Researcher: The target is the iron-sulfur cluster assembly accessory protein from a Thermoplasmata archaeon.

Target sequence: MVTIEVTPSAREQVLKIMEKQGKPDSALRLYVQGGGCSGLSYGMSFDKLETGDEVAYREDGLTVVVDHASAPLLEGLKVDFLMGLEESGFKIYNPNAKETCSCGKSFSA

Starting nanobody sequence: QWQLVESGGGLVQAGGSLRLSCTASGFTLRNFILGWYRQTAGNEREWVAFISTVNGTLYADSVKGRFTISRDNAKNTVYLQMNSLKPEDTAVYYCAAHDIKYSTIGGPAKAYWGQGTPVTVSS

Backbone model:
């Protein structure tokens, strides 16, 4: 069973978007896809729960689902919504990731 | 300074097998989603496989059942075992480390790429 955390900010924003799109009873689907030169990307859509889906989160009116194939790539991640000076949007990240650099030089992560 | 270096490519007959390796130096792969991609001349790079930090895997339909991605965090290395090779698998294969520390949903995750290793499958 995959578990995804969702911040209150993200939950509120998702519910708002679903209402505006006329889909208040939908689940939020998270998925991973591989692209050519752009590589890995995360996506979201509003769908009904289907057979074979895993429920990754359910609280306060929000259900988050992932398909079985994508679930291992989403395990333990956290979804947040950030309002920033340079960008606003949904972020997905590993809250338990630790930065490691063996050469004394870090690259951003 | 960081580096990803692929190895294990070469010439193989159809139906044969190859094992590709990709080793990182200057950073640790443990917290990255790792991937293999391939590219033929004149075409865009094509995704082949991903492996998560907990060894979950996802494969492109064209390789499912024939290719296996694996990782060895102690050796800082990701592998692609390629079995039942076909001429259509001929390409330059690239490994990638995808940073999942922070990503915007709807945009690409930050990625670090290897230089590529050529694989030729003859008929």
């Amino acid at each position: 069973m995959v578990t995804i955390e969702v911040t209150p900010s993200a939950r509120e924003q998702v519910l708002k978007i679903m209402e505006k799109q006329g889909k208040p009873d939908s689940a939020l689907r998270l998925y991973v896809q591989g692209g050519g030169c752009s590589g890995l990307s995360y996506g979201m859509s509003f769908d009904k729960l289907e057979t074979g889906d895993e429920v990754a989160y359910r609280e306060d009116g929000l259900t988050v689902v992932v398909d079985h194939a994508s679930a291992p790539l989403l395990e333990g991640l956290k979804v947040d919504f950030l309002m920033g000076l340079e960008e606003s949007g949904f972020k997905i990240y590993n809250p338990n990731a630790k930065e490691t650099c063996s050469c004394g030089k870090s690259f951003s992560a | 300074q960081w580096q990803l270096v692929e190895s294990g490519g070469g010439l193989v007959q159809a139906g044969g097998s190859l094992r590709l390796s990709c080793t990182a130096s200057g950073f640790t792969l443990r917290n990255f989603i790792l991937g293999w991609y391939r590219q033929t001349a004149g075409n865009e790079r094509e995704w082949v496989a991903f492996i998560s930090t907990v060894n979950g895997t996802l494969y492109a339909d064209s390789v499912k059942g024939r290719f296996t991605i694996s990782r060895d965090n102690a050796k800082n290395t990701v592998y692609l075992q390629m079995n039942s090779l076909k001429p259509e698998d001929t390409a330059v294969y690239y490994c990638a480390a995808h940073d999942i520390k922070y990503s915007t949903i709807g945009g690409p995750a930050k990625a670090y790429w290897g230089q590529g290793t050529p694989v030729t499958v003859s008929s």

Modeller: All structures and effects on binding here are computed predictions, with nothing measured in a laboratory.

Researcher: The first trial puts threonine in place of Ser103, in the binder's CDR3. What happens?

Modeller: Predicted binding is improved, making this the reference, the best design so far. The backbone hydrogen bond to target Ile92 persists, while packing against target Tyr42 drops away. Threonine's branched side chain may favor an extended backbone beside the target's strand.

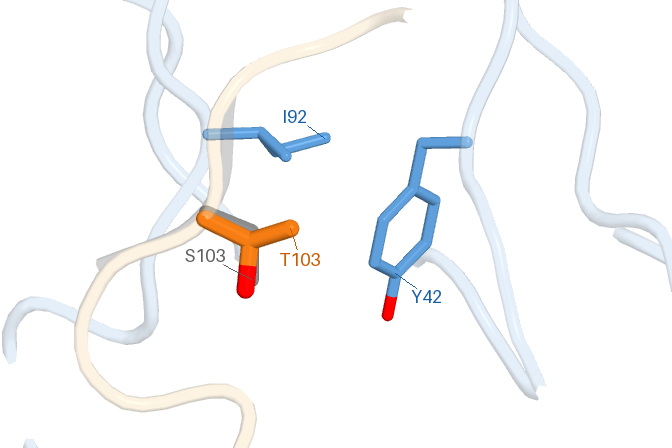
Threonine in place of Ser103 near target Tyr42 and Ile92, with the old side chain gray, the new one orange and target residues blue. Each close-up shows one of several predicted models, with close polar atoms joined by dashes; the text follows the consensus of the predictions, so the two can differ.

Researcher: What about leucine in place of Phe50 in CDR2, with alanine in place of Gly106 in CDR3?

Modeller: Predicted affinity falls sharply, and no reliable binding mode emerges. In the reference, Phe50 lies against target Gln33, Gly34, Leu40 and Leu73, while Gly106 pairs with target Tyr42's backbone. Lost aromatic surface or crowding at the glycine could be responsible.

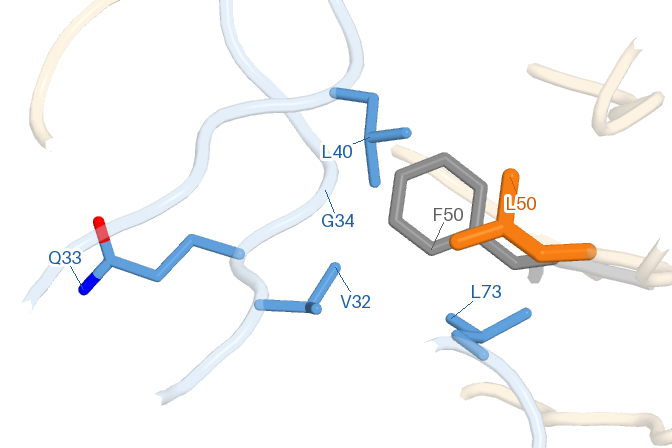
Leucine in place of Phe50, near target Gln33, Gly34, Leu40 and Leu73.

Researcher: And glutamine in place of Arg30, in CDR1?

Modeller: It underperforms in silico. Arginine has no consistent partner, and glutamine only grazes target Lys98. Elsewhere, packing is gained at target Gly39 and Leu40 but lost at Gln33, Gly36 and Cys37, leaving no clear local explanation.

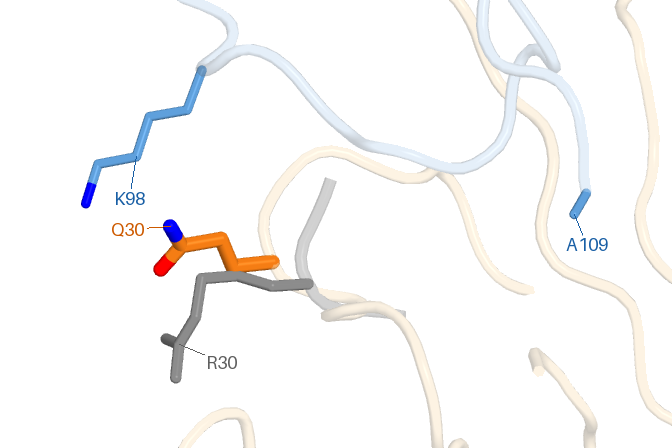
Glutamine in place of Arg30, near target Lys98.

Researcher: How about arginine in place of Thr104 and serine in place of Ile105, both in CDR3?

Modeller: The modelled interface deteriorates severely, leaving the binder's placement uncertain. Thr104 normally hydrogen-bonds to target Lys91, where arginine might be repelled. Ile105 nestles among target residues including Tyr42, Met44, Phe90 and Ile92, a hydrophobic patch that serine probably fills poorly.

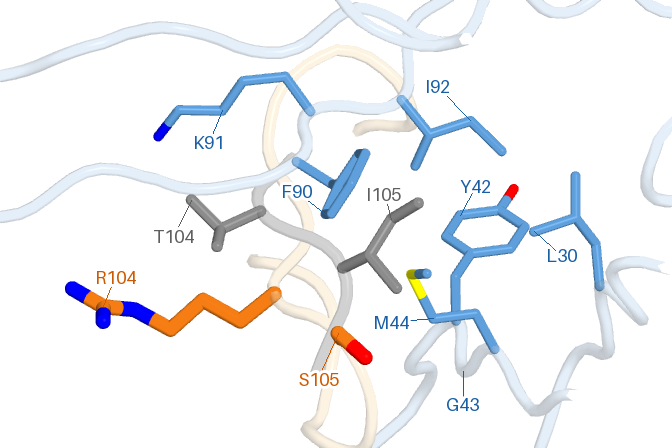
Arginine in place of Thr104 and serine in place of Ile105, overlaid on the reference pose near target Met44, Phe90 and Lys91.

Researcher: Suppose CDR3 has glutamate in place of Ile105 and valine in place of Ala109?

Modeller: Predicted binding is greatly reduced, with no dependable pose. Burying a charge in that same patch is likely costly, although valine could also disturb the backbone bond between binder Ala109 and target Leu40.

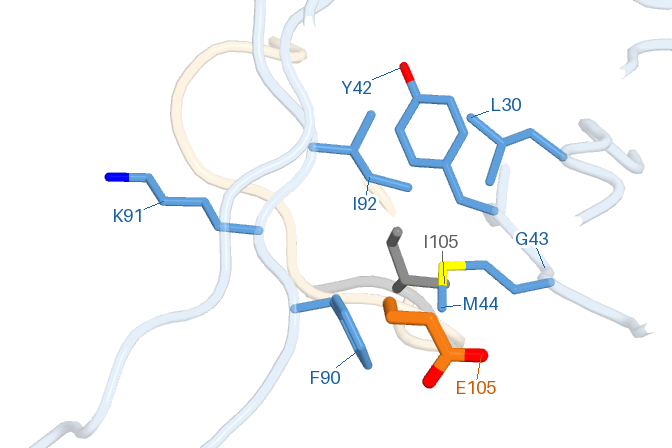
Glutamate in place of Ile105, near target Tyr42, Met44, Phe90 and Ile92.

Researcher: What follows from glutamate in place of Asn31 in CDR1 and tyrosine in place of His98 in CDR3?

Modeller: The pair is predicted to impair binding. Glutamate trades a faint contact with target Lys98 for packing on target Ala97. Tyrosine keeps histidine's contact with target Leu40 and adds a hydrogen bond to its backbone. However, binder Arg45, Phe50 and Pro108 lose packing, which may outweigh the gains.

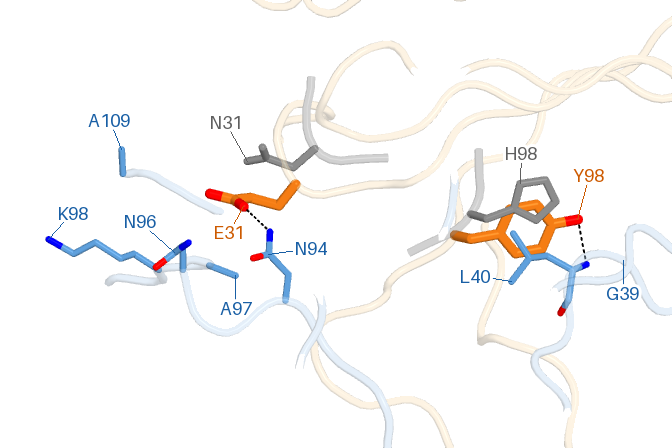
Glutamate in place of Asn31 and tyrosine in place of His98, near target Gly39, Leu40 and Ala97.

Researcher: Within CDR3, what about phenylalanine in place of Ile100 and aspartate in place of Tyr102?

Modeller: Predicted affinity falls steeply, and the complex is poorly defined. Ile100 ordinarily touches target Tyr42 and Asn94, while Tyr102 covers target Leu82, Lys91 and Tyr93. Phenylalanine may be too bulky, or aspartate too small and charged to replace a ring.

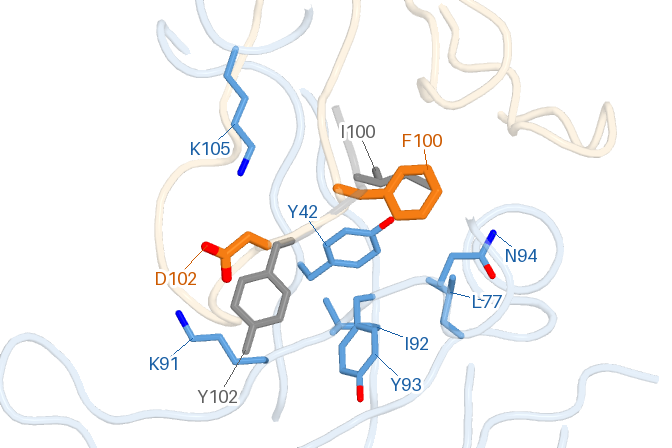
Phenylalanine in place of Ile100 and aspartate in place of Tyr102, near target Tyr42, Tyr93 and Asn94.

Researcher: And phenylalanine in place of Lys101 with serine in place of Tyr102, in the same loop?

Modeller: That underperforms badly in silico, yielding no trustworthy pose. Serine removes the ring resting on target Tyr93. Lys101 only brushes target Tyr93, Asn94 and Phe107, but either change could matter.

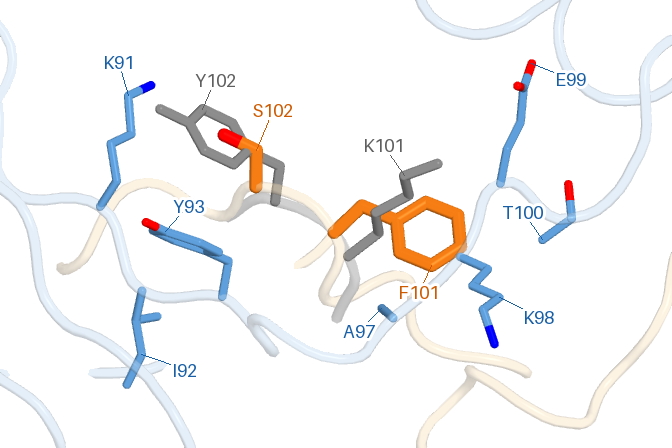
Phenylalanine in place of Lys101 and serine in place of Tyr102, near target Lys91 and Tyr93.

Researcher: What does tyrosine in place of Ile51 do in CDR2?

Modeller: The modelled interface deteriorates greatly, and the binder cannot be placed reliably. Ile51 hardly reaches target Leu73, so direct contacts explain little. A large ring might disrupt the nanobody's own packing.

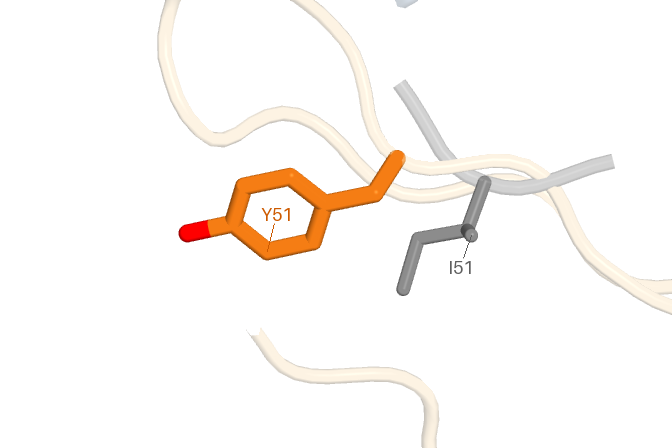
Tyrosine in place of Ile51, with no target residue close enough to show.

Researcher: What about phenylalanine in place of Lys101 alone?

Modeller: Predicted binding is again greatly reduced, without a credible pose. This change is therefore damaging even with binder Tyr102 intact. Lysine's light contacts don't explain why, though the loop may need a flexible, charged residue here.

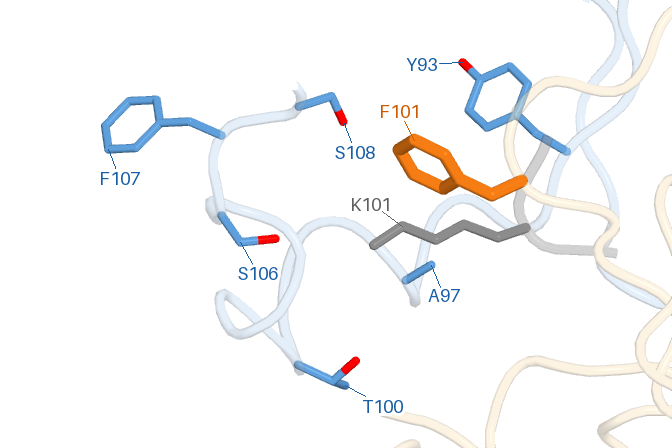
Phenylalanine in place of Lys101, near target Tyr93, Ala97 and Phe107.

Researcher: And lysine in place of Asn31 in CDR1, with serine in place of Asp99 in CDR3?

Modeller: Together they are predicted to impair binding severely, leaving the pose unresolved. The original residues merely skim target Lys98 and Phe107, respectively. The more positive charge or an altered loop shape might contribute.

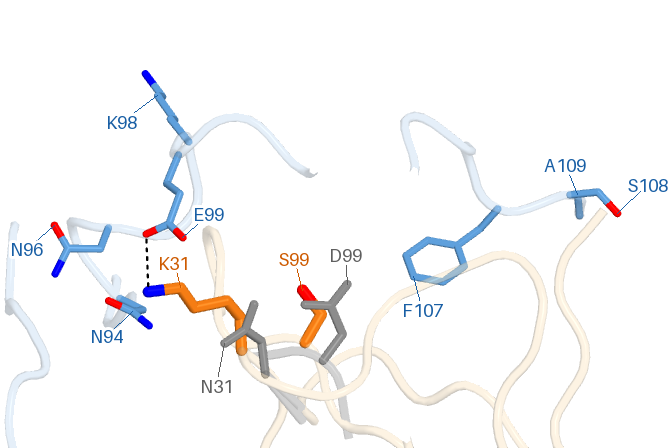
Lysine in place of Asn31 and serine in place of Asp99, near target Lys98 and Phe107.

Researcher: How does CDR3 fare with valine in place of both Ile100 and Gly107?

Modeller: Predicted affinity rises markedly, and this becomes the reference. Val100 keeps target Tyr42 and reaches target Leu40, while the backbone bond to target Asn94 passes from binder position 100 to Lys101. Val107, like glycine, only grazes target Ser41. The loop may sit better along the target, but neither change can be credited alone.

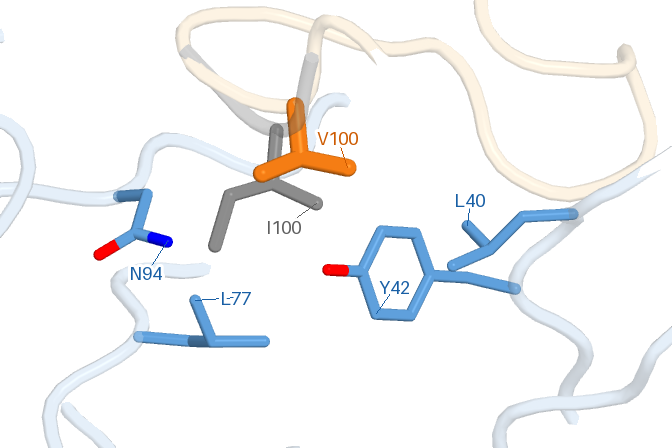
Valine in place of Ile100, near target Leu40, Tyr42 and Asn94.

Researcher: What about tryptophan in place of His98, in CDR3?

Modeller: It underperforms the new reference in silico. Histidine touches target Gly39 and Leu40, whereas tryptophan keeps only Leu40. As in the tyrosine trial here, binder Arg45 and Phe50 lose contact with target Gly36 and Gln33, suggesting that larger rings unsettle nearby packing.

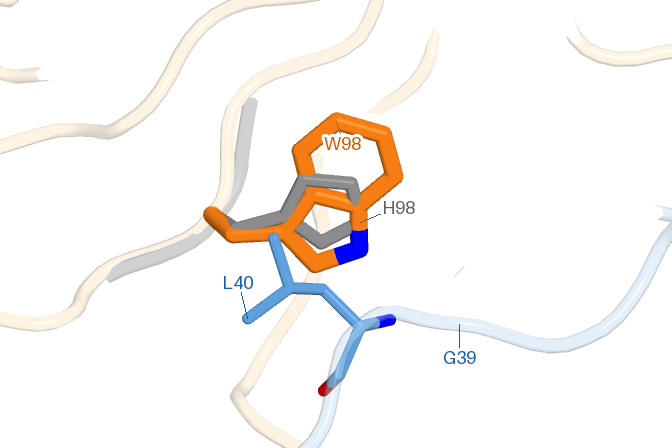
Tryptophan in place of His98, near target Gly39 and Leu40.

Researcher: And proline in place of Ile51 in CDR2, with histidine in place of Lys101 in CDR3?

Modeller: Predicted binding is drastically reduced, and no convincing complex forms. Ile51 has no regular target partner, but proline could distort its strand. Histidine might disturb Lys101's backbone pairing with target Asn94.

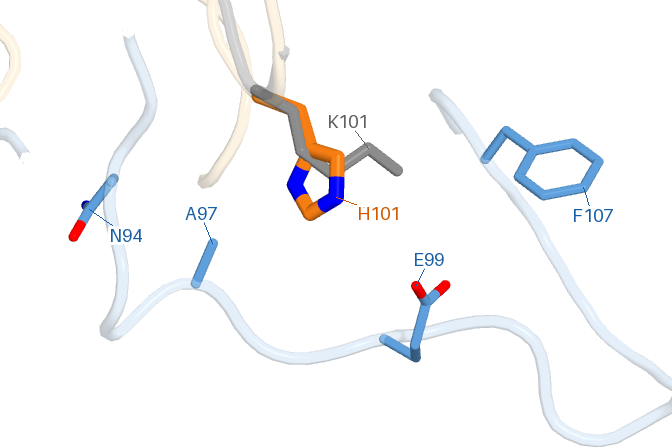
Histidine in place of Lys101, near target Asn94, Ala97 and Glu99.

Researcher: In CDR1, what comes of glycine in place of Asn31 and leucine in place of Ile33?

Modeller: The modelled interface improves, and both changes join the reference. Leucine preserves packing on target Leu40. Glycine gives up asparagine's hydrogen bond to target Lys98, but binder Thr53 now hydrogen-bonds to target Asn96's backbone, and binder Val54 also touches Asn96. The pair may let CDR2 approach this target loop.

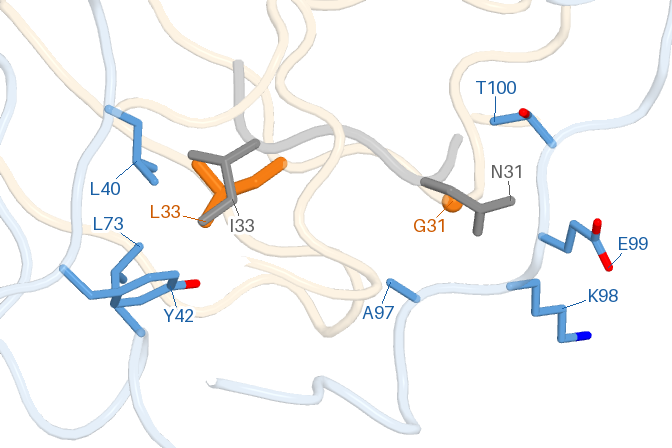
Glycine in place of Asn31 and leucine in place of Ile33, near target Leu40, Ala97 and Lys98.

Researcher: What about proline in place of Ala109, in CDR3?

Modeller: Predicted affinity falls. Proline rests against target Leu40 but loses alanine's backbone hydrogen bond to it, plausibly because proline has no amide hydrogen to donate.

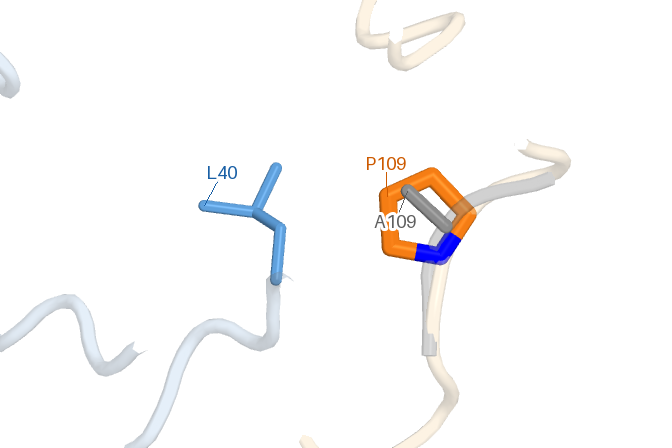
Proline in place of binder Ala109, near target Leu40.

Researcher: And methionine in place of Thr57 in CDR2, with leucine in place of Ala109 in CDR3?

Modeller: The modelled interface deteriorates. Methionine, like threonine, only brushes target Pro72. Leucine keeps the backbone bond and adds packing on target Leu40 and Tyr42, but the binder shifts, and its framework loses contacts with target Gly34, Gly36 and Gly39 while gaining Gly35. The added bulk may displace it.

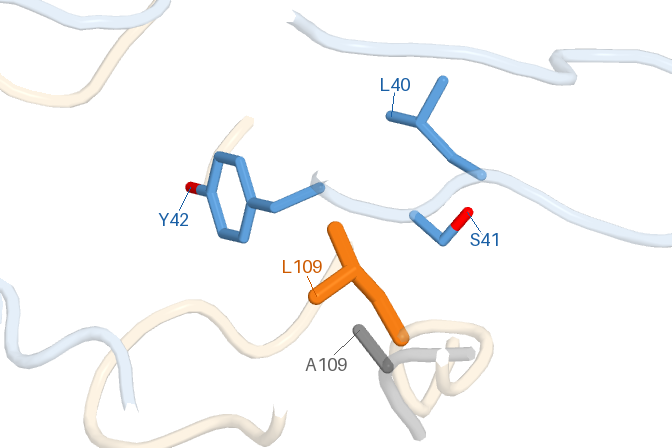
Leucine in place of binder Ala109, near target Leu40, Ser41 and Tyr42.

Researcher: Which design ranks highest overall?

Modeller: The one carrying Gly31, Leu33, Val100, Thr103 and Val107, which far outperforms the start in silico and has a confidently predicted interface.

Its sequence: QWQLVESGGGLVQAGGSLRLSCTASGFTLRGFLLGWYRQTAGNEREWVAFISTVNGTLYADSVKGRFTISRDNAKNTVYLQMNSLKPEDTAVYYCAAHDVKYTTIGVPAKAYWGQGTPVTVSS

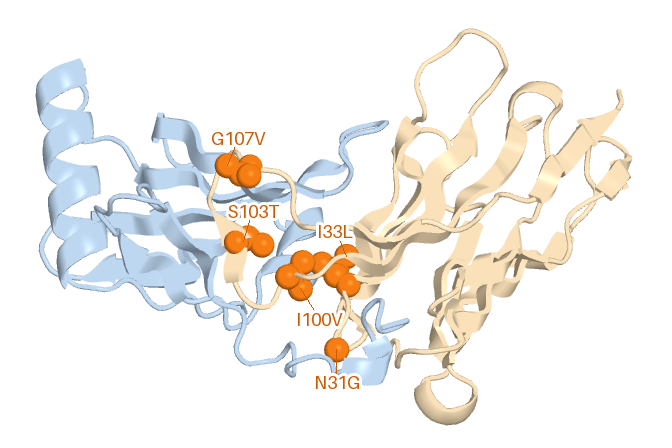
The final complex, with the target pale blue, the binder pale orange and side chains differing from the start as orange spheres.

Researcher: What does this target want from a binder?

Modeller: The predictions favor a CDR3 that pairs backbone to backbone with the target: binder Lys101, Thr103, Ile105, Gly106 and Ala109 meet target Asn94, Ile92, Phe90, Tyr42 and Leu40, respectively. Alongside, they favor hydrophobic Ile105 in the patch around target Met44, aromatic Tyr102 against target Tyr93, and polar Thr104 beside target Lys91.

Binder Leu33, Phe50, His98 and Val100 surround target Leu40 with aliphatic and ring surfaces, while framework Tyr37, Arg45, Trp47 and Trp113 cover the target's glycine-rich stretch.

Single changes argue against tryptophan at binder position 98, proline at 109, glutamine at 30, and aromatic rings at 51 or 101, even where direct contact is sparse. Paired changes suggest, less firmly, avoiding polar residues at 105, ring loss at 50 or 102, and extra bulk at 106 or 109.